Reshaping a nanobody against dephospho-CoA kinase

A phenylalanine sits on a helix of Bombilactobacillus dephospho-CoA kinase, offering its aromatic ring to a binder. Around it lie leucines and valines, while a more polar part of the site presents glutamines, a serine and exposed backbone. Here we compare variants of a nanobody modelled across this surface.

Target sequence: MRKAIGITGGIATGKSTVTKILQQQGFTIVDADHIARMVVLPQTEGWQKIVNCFGTRILQEDGQLNRPYLGQIVFNNPHYLDQLNQILQPLIRQRLTDLIKKVSDNGVPVFFEIPLLFEQHYQQLLDQIILVYAAPSVQLQRLQTRNHLTLAAAQQRIASQMSLSQKSRWADFIIDNNGDLHYLQKQIDQMLELLI

Starting nanobody: QVQLVESGGGVVQPGRSLRLSCAASGFTLSRFTTGWYRQAPGKQRELVARINRYDGATNYADSVKGRFTISRDNSKNTMYLQMNSLKPEDTAVYYCAADVKTPLLDDLDYWGQGTQVTVSS

Here is the predicted structure of the unmutated complex.
């Protein structure tokens, strides 16, 4: 039985801690943010399309994208944001889809860490979905104390994604990360028993 | 080129109403999570109300629930804040903001210059 398992959450819910624990136990983690970088490596289809759209001015000397400069261009003209997204979103989705289809039918789960899993409608491609949850007050505390954000900046970051309450209704399993690491480990162990 | 322009601020008596508008140019508001923030004298800027871009859900600060309503008119590319039953503690500069998470790049966030709302007898 193929087990392509999605992991998502919200900012400062501790998603990376969960994936680190799973990785240390020998599970494969596919990181969607890493996929986004891979589809635009030099001489890839994504890279070529971005160069065609924005010109060679957005390249560093080593041929990689100058992402800070591309960011400045996009910030000053959101029509370029639309063009960039039209290039990136299909390539990222296709690469993730291909990797999901390659998950072997041997019963060993492969985890796909996708921050915008529900927002970008990846749920139909996956067998089960895990939500890493933290209460909004915990998210705010973490962002303000650990990331040194102002209240407004922290609130802005949390609300840039769909609410965790809505995601909780759609997820197959919820890992509560409001507590300490021991509590988190216990929930991961329980989740793994249920996935098998 | 990207602009958020607030309007509708002013001086009003307690218990009265104001309607703030935030007109966007250079981008389409419905593609962003949008909201209103306020900063009272000597205080940090804080969230008042917002509309999530993905599911359209609205969120309000506890201090304004039941009195304030956020809305958006996509045909006019304009966001509104209806403020009823105004209190002196609502006195602040009100800012509209728009943000979006982007792949590959840093998140984008845009802010207006602010409009003053003063509630006094």
């Amino acid at each position: 039985m193929r087990k392509a398992i999605g992991i998502t959450g919200g900012i400062a819910t501790g998603k990376s801690t969960v994936t680190k624990i799973l990785q240390q136990q020998g599970f494969t983690i596919v990181d969607a943010d890493h996929i986004a970088r891979m589809v635009v490596l030099p001489q890839t289809e994504g890279w070529q399309k971005i160069v065609n759209c924005f010109g060679t001015r957005i390249l560093q000397e080593d041929g990689q994208l100058n992402r800070p400069y591309l960011g400045q261009i996009v910030f000053n003209n959101p029509h370029y944001l639309d063009q960039l997204n039209q290039i990136l979103q299909p390539l990222i989705r296709q690469r993730l889809t291909d990797l999901i289809k390659k998950v072997s039918d041997n019963g060993v789960p492969v985890f796909f860490e996708i921050p915008l899993l529900f927002e970008q409608h990846y749920q139909q491609l996956l067998d089960q979905i895990i939500l890493v949850y933290a209460a909004p007050s915990v998210q705010l505390q973490r962002l303000q104390t650990r990331n040194h954000l102002t209240l407004a900046a922290a609130q802005q970051r949390i609300a840039s994604q769909m609410s965790l309450s809505q995601k909780s209704r759609w997820a197959d399993f919820i890992i509560d990360n409001n507590g300490d690491l021991h509590y988190l480990q216990k929930q991961i162990d329980q989740m793994l028993e249920l996935l098998i | 080129q990207v602009q958020l322009v607030e309007s509708g601020g002013g001086v009003v008596q307690p218990g009265r109403s104001l309607r703030l508008s935030c007109a966007a140019s250079g981008f389409t508001l419905s593609r962003f999570t949008t909201g209103w923030y306020r900063q009272a004298p000597g205080k940090q800027r804080e969230l008042v109300a917002r509309i999530n871009r993905y599911d359209g859900a609205t969120n309000y600060a506890d201090s304004v629930k039941g009195r304030f309503t956020i809305s958006r008119d996509n045909s006019k590319n304009t966001m509104y804040l209806q403020m009823n039953s105004l209190k002196p503690e609502d006195t602040a500069v009100y800012y509209c903001a728009a943000d979006v998470k982007t792949p590959l790049l840093d998140d984008l966030d845009y802010w207006g210059q602010g409009t003053q709302v003063t509630v006094s007898s």

All structures and outcomes here come from computation, and none from experiment. Numbering runs sequentially along each chain, with no antibody scheme. Every replacement is in the nanobody, and each mutant is made from and compared with the incumbent, the best design so far.

1. Problem: What happens when N52D puts an acid into the CDR2 loop? Solution: The replacement is predicted to diminish binding sharply. N52 hydrogen bonds to the backbone of target A159 and Q161, whereas the mutant has no reliable docked position. Aspartate lacks asparagine's hydrogen bond donor, and its charge may sit poorly beside backbone carbonyls.

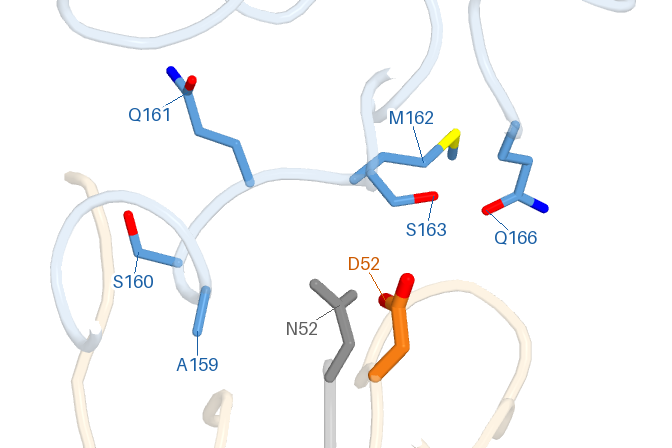
N52D near target A159, S160 and Q161, with the old side chain in gray, the new one in orange and target residues in blue. Only one of the repeated predictions is pictured each time, with dashes for its possible hydrogen bonds; some don't hold up in repeat predictions, and the text doesn't count them.

2. Problem: How does a small hydroxyl side chain fare there, in N52S? Solution: It is predicted to destabilize the complex. The mutant cannot be placed with confidence, so the fate of the bonds to target A159 and Q161 is unknown. Serine can donate a hydrogen bond but may be too short to stand in for asparagine.

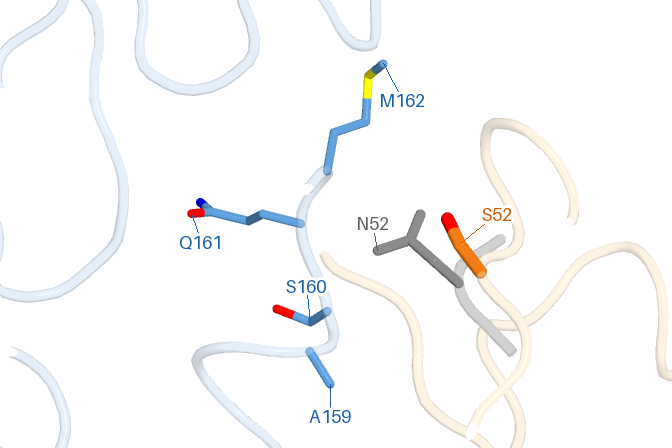
N52S beside target A159, S160, Q161 and M162.

3. Problem: What does T102I do in CDR3? Solution: It is predicted to boost binding, and this mutant becomes the incumbent. Both side chains rest against target L81, but isoleucine trades a hydroxyl for hydrocarbon, which probably suits a leucine neighbor better. The gain comes even though binder D99 loses its hydrogen bond to target Q156.

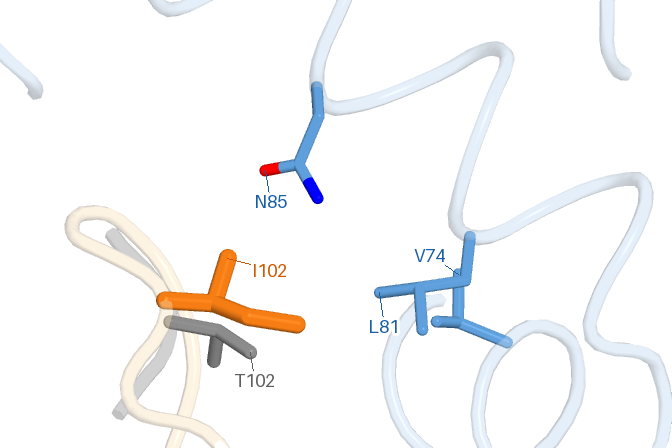
T102I with target V74, L81 and N85.

4. Problem: What follows when K101N removes the positive charge next door? Solution: The change is predicted to be damaging. In the incumbent, lysine only grazes target S160 and Q161, and asparagine grazes just S160. Binder L105 also loses contact with target L70, so the cost may be indirect, through a shift in CDR3.

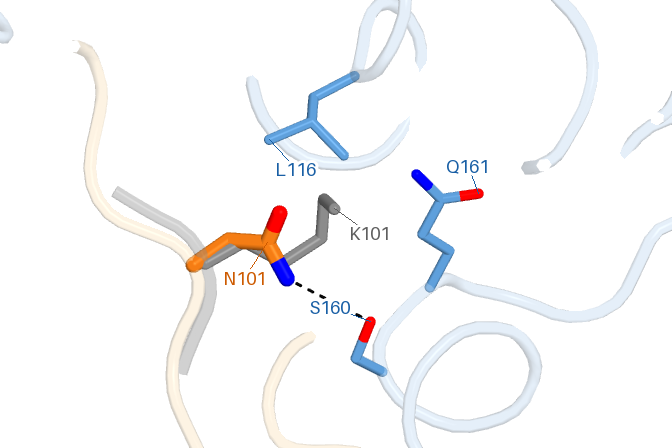
K101N near target L116, S160 and Q161.

5. Problem: How does CDR3 respond to P103R? Solution: Arginine is predicted to destabilize the complex severely. Proline lies against target I92, while the mutant finds no dependable binding geometry. A long, charged side chain is plausibly a poor match for this nonpolar contact, and the loop may also miss proline's rigidity.

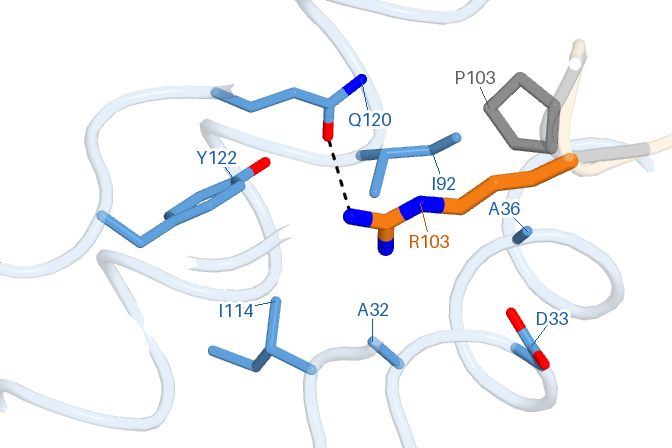
P103R among target D33, A36, I92, I114 and Y122.

6. Problem: What comes of exchanging rings in CDR1 with F32H? Solution: The exchange is predicted to diminish binding. Phenylalanine leans on target L81, but the more polar histidine keeps no lasting contact, and binder F27 leaves target P78. New contacts from binder D99 and K101 to target S160 apparently do not repay the lost hydrophobic packing.

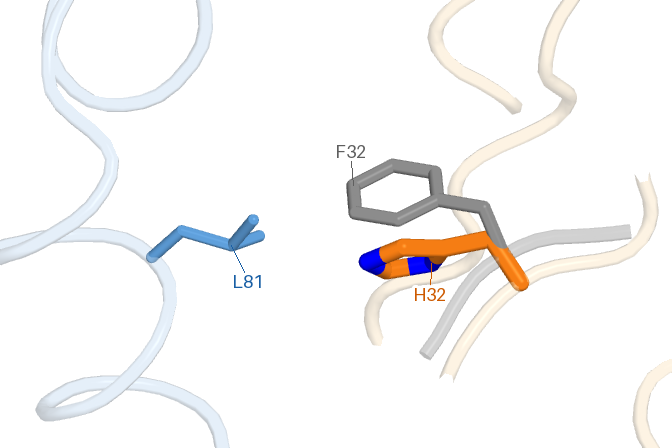
F32H next to target L81.

7. Problem: What if D55F places an aromatic ring in CDR2? Solution: This is predicted to be highly damaging. Aspartate sits against target M162, and the mutant's placement is uncertain. Methionine often pairs well with aromatic rings, so the old contact alone does not explain the result. Added bulk or lost charge may be responsible.

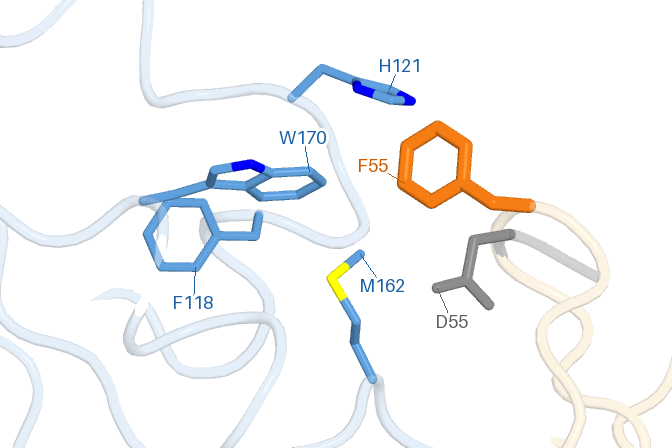
D55F with target F118, H121, M162 and W170.

8. Problem: How does a hydrophobic replacement, N52I, perform in CDR2? Solution: It is predicted to diminish binding greatly. The incumbent's asparagine hydrogen bonds to the backbone of target Q161, which an isoleucine side chain cannot do, and no convincing complex emerges. Together with aspartate and serine, this suggests that the position needs an amide's reach and hydrogen bond donor.

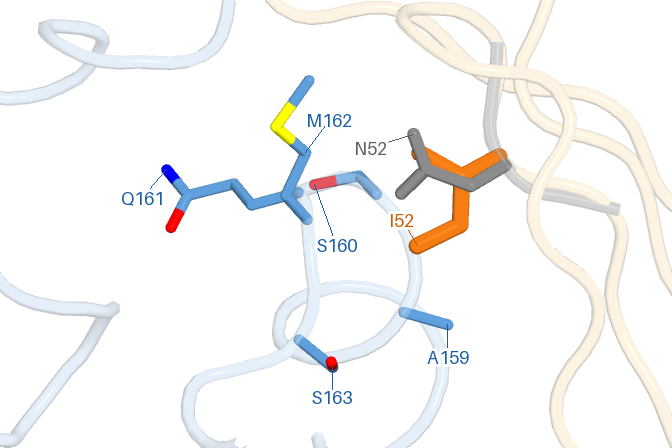
N52I alongside target residues A159 through S163.

9. Problem: What is the effect of Y110L at the end of CDR3? Solution: Leucine is predicted to destabilize the complex strongly. Tyrosine both presses against target F75 and hydrogen bonds to its backbone, while the mutant cannot be docked reliably. Leucine has neither ring nor hydroxyl, so hydrophobicity alone seems insufficient.

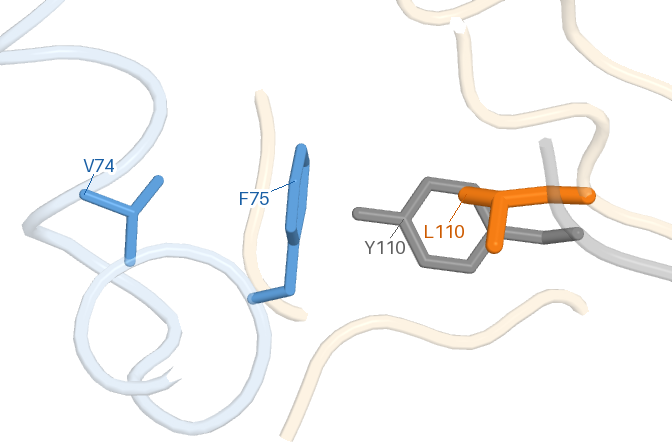
Y110L beside target V74 and F75.

10. Problem: And what about lysine at that position, Y110K? Solution: It is predicted to be damaging, though less so than leucine. Lysine still touches target F75, perhaps through its long hydrocarbon stem, but the backbone hydrogen bond disappears. Binder V2 moves from target P78 to N76, and binder F32 and L108 pick up target F75 and G71, respectively. These adjustments appear not to make up for tyrosine.

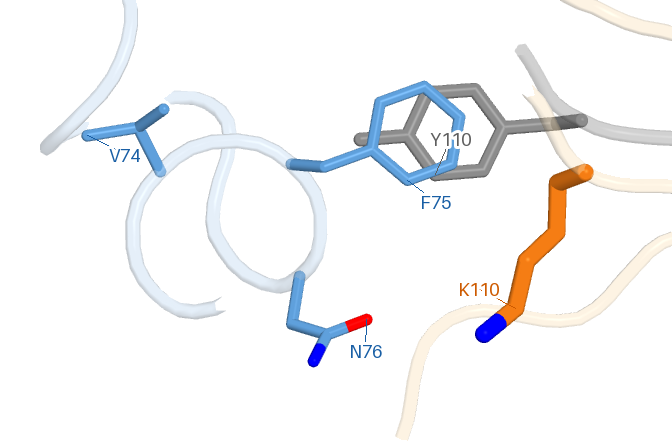
Y110K with target V74, F75 and N76.

11. Problem: What does reversing a CDR2 charge with D55K do? Solution: The reversal is predicted to diminish binding steeply. Aspartate contacts target M162, but with lysine the binding arrangement is unresolved. Since phenylalanine also fares badly, a short or acidic side chain may matter here, although the contacts do not reveal why.

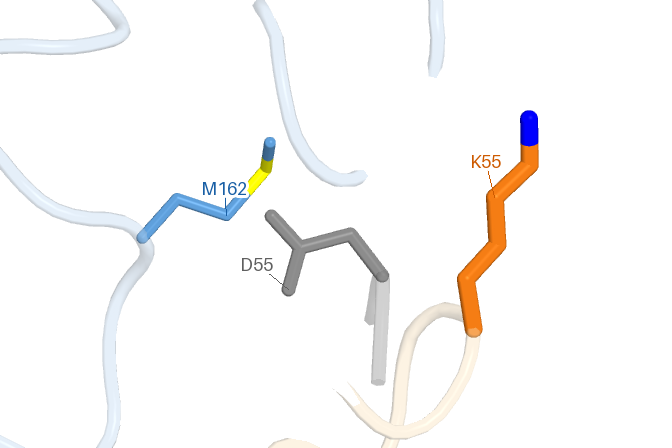
D55K near target M162, with the mutant laid onto the earlier design's pose.

12. Problem: How does D109T in CDR3 compare with the incumbent? Solution: It is predicted to be advantageous and is carried forward with T102I. Aspartate and threonine alike only brush target F75 and Q156, but binder D99 regains its hydrogen bond to target Q156. Removing a nearby negative charge may let that aspartate settle into place.

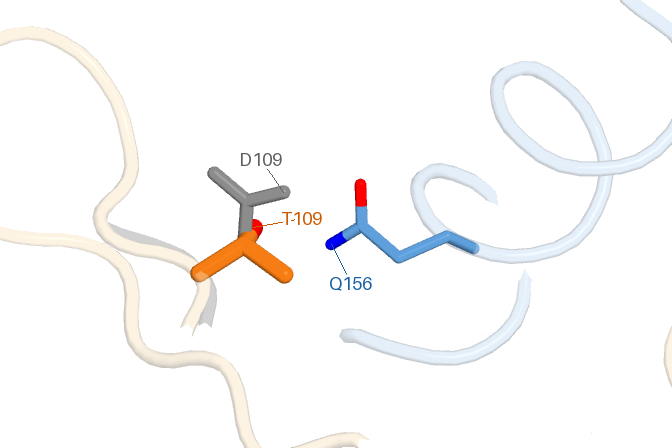
D109T next to target Q156.

13. Problem: What happens when L104I moves a side-chain branch in CDR3? Solution: The isomer is predicted to be very damaging. Leucine nestles among target A36, R37, V40 and L88. Isoleucine loses R37, although a backbone hydrogen bond to target R67 appears and binder I102 reaches target L84. Branching closer to the backbone may fit poorly, but the contacts hardly explain so large a penalty.

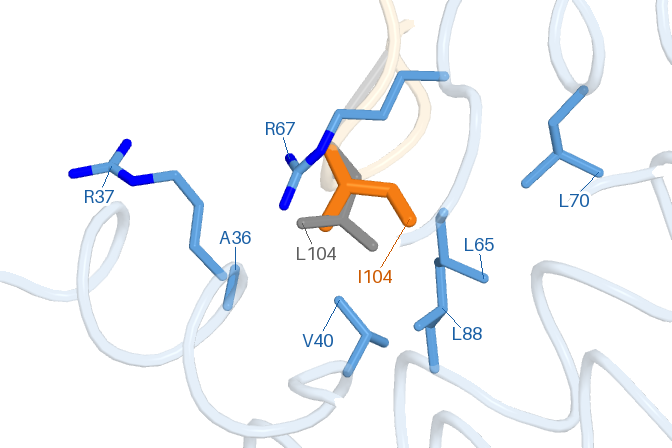
L104I among target A36, R37, V40, R67 and L88.

14. Problem: How does the complex take L108D, also in CDR3? Solution: The acid is predicted to destabilize it substantially. Leucine covers target V74 and F75, whereas aspartate retains only F75, and binder L105 loses target L70. Binder D99 gains target S160 and binder V100 gains target F75, but the cost of a charge on this oily patch probably dominates.

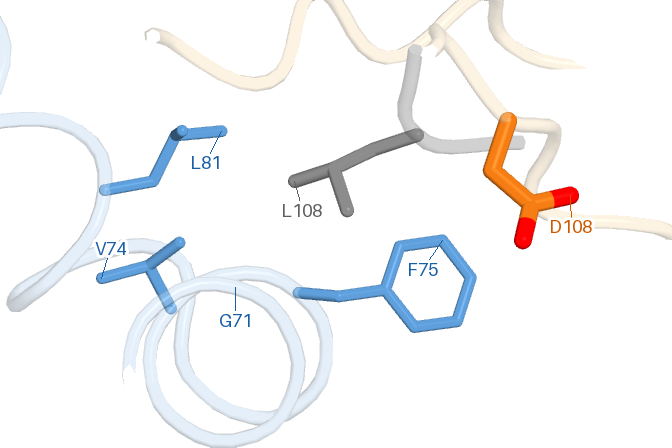
L108D with target G71, V74, F75 and L81.

15. Problem: What results from D99F near the start of CDR3? Solution: Phenylalanine is predicted to stabilize the complex, and it joins T102I/D109T in the incumbent. Aspartate touches and hydrogen bonds to target Q156. The ring gives up that bond but spreads across target Q156, A159 and S160. Broader coverage of this helix seems to outweigh both the lost bond and binder L108's departure from target V74.

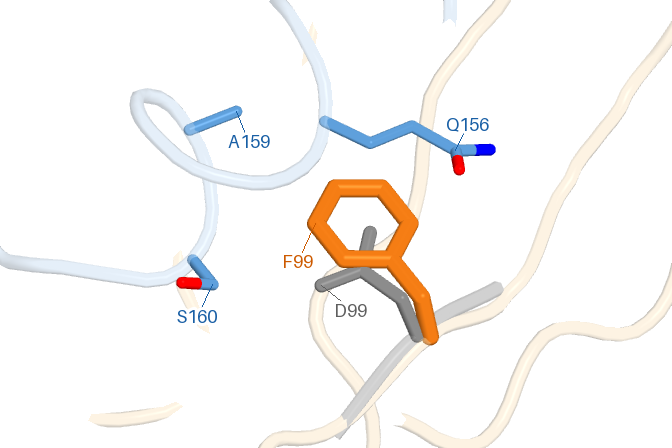
D99F beside target Q156, A159 and S160.

16. Problem: What does a larger ring do there, in F99W? Solution: Tryptophan is predicted to boost binding, making this mutant the incumbent. Of phenylalanine's packing partners it keeps target Q156, while adding hydrogen bonds to that residue's backbone and to target S160. An aromatic ring with a polar NH plausibly suits this partly polar surface. Elsewhere, binder R50 bonds to the backbone of target Q161, and binder V100 and L104 meet target L81 and R67, respectively.

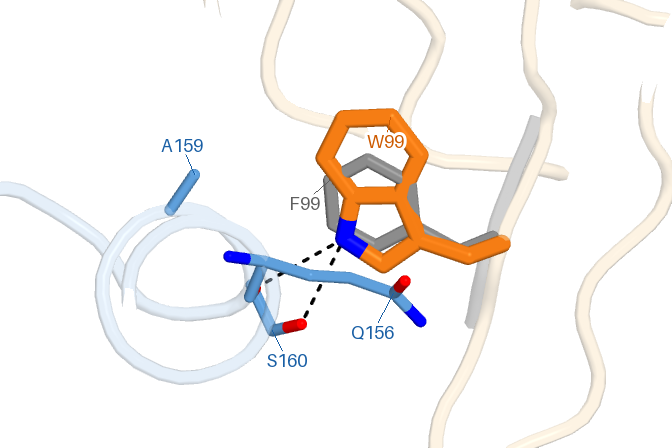
F99W with target Q156, A159 and S160.

17. Problem: How does T109Y play out in CDR3? Solution: It is predicted to diminish binding, so threonine stays. In the current incumbent, T109 touches and hydrogen bonds to target Q156. Tyrosine keeps the contact without the bond, perhaps because its hydroxyl lies too far out, and binder V100 loses target L81.

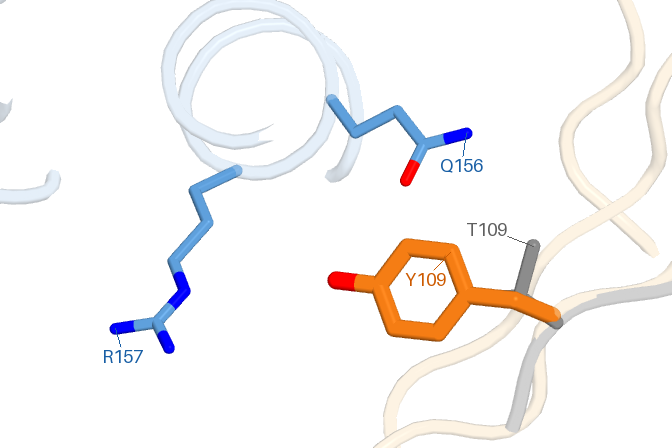
T109Y near target Q156 and R157.

The best design overall carries D99W/T102I/D109T, a combination predicted to boost binding greatly over the starting nanobody, with a confidently modelled interface.

Final sequence: QVQLVESGGGVVQPGRSLRLSCAASGFTLSRFTTGWYRQAPGKQRELVARINRYDGATNYADSVKGRFTISRDNSKNTMYLQMNSLKPEDTAVYYCAAWVKIPLLDDLTYWGQGTQVTVSS

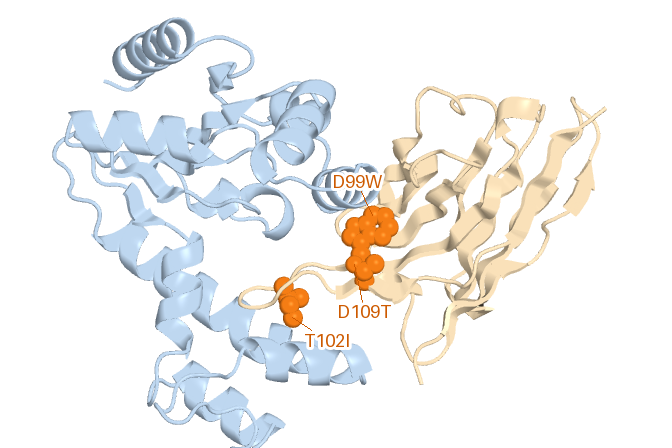
The whole final complex, with the target in pale blue, the binder in pale orange and the side chains of D99W/T102I/D109T as orange spheres.

On the target's hydrophobic helices, the predictions favor nonpolar side chains of the appropriate shape. Binder F32 and I102 meet target L81, binder L104 fits among target A36, V40 and L88, and binder L108 covers target F75. Binder Y110 offers that same phenylalanine both a ring and a hydrogen bond to its backbone.

Along target Q156 to M162, they favor packing combined with well-placed hydrogen bonds. In the binder, that means tryptophan at 99, a compact, neutral threonine at 109 and asparagine at 52 facing the target backbone, with aspartate retained at 55.

The binder replacements to avoid, according to the predictions, are an acid at 108, arginine for P103, isoleucine at 104, histidine at 32, asparagine at 101, bulky residues at 55 or 109, and those that remove the N52 amide or the Y110 phenol.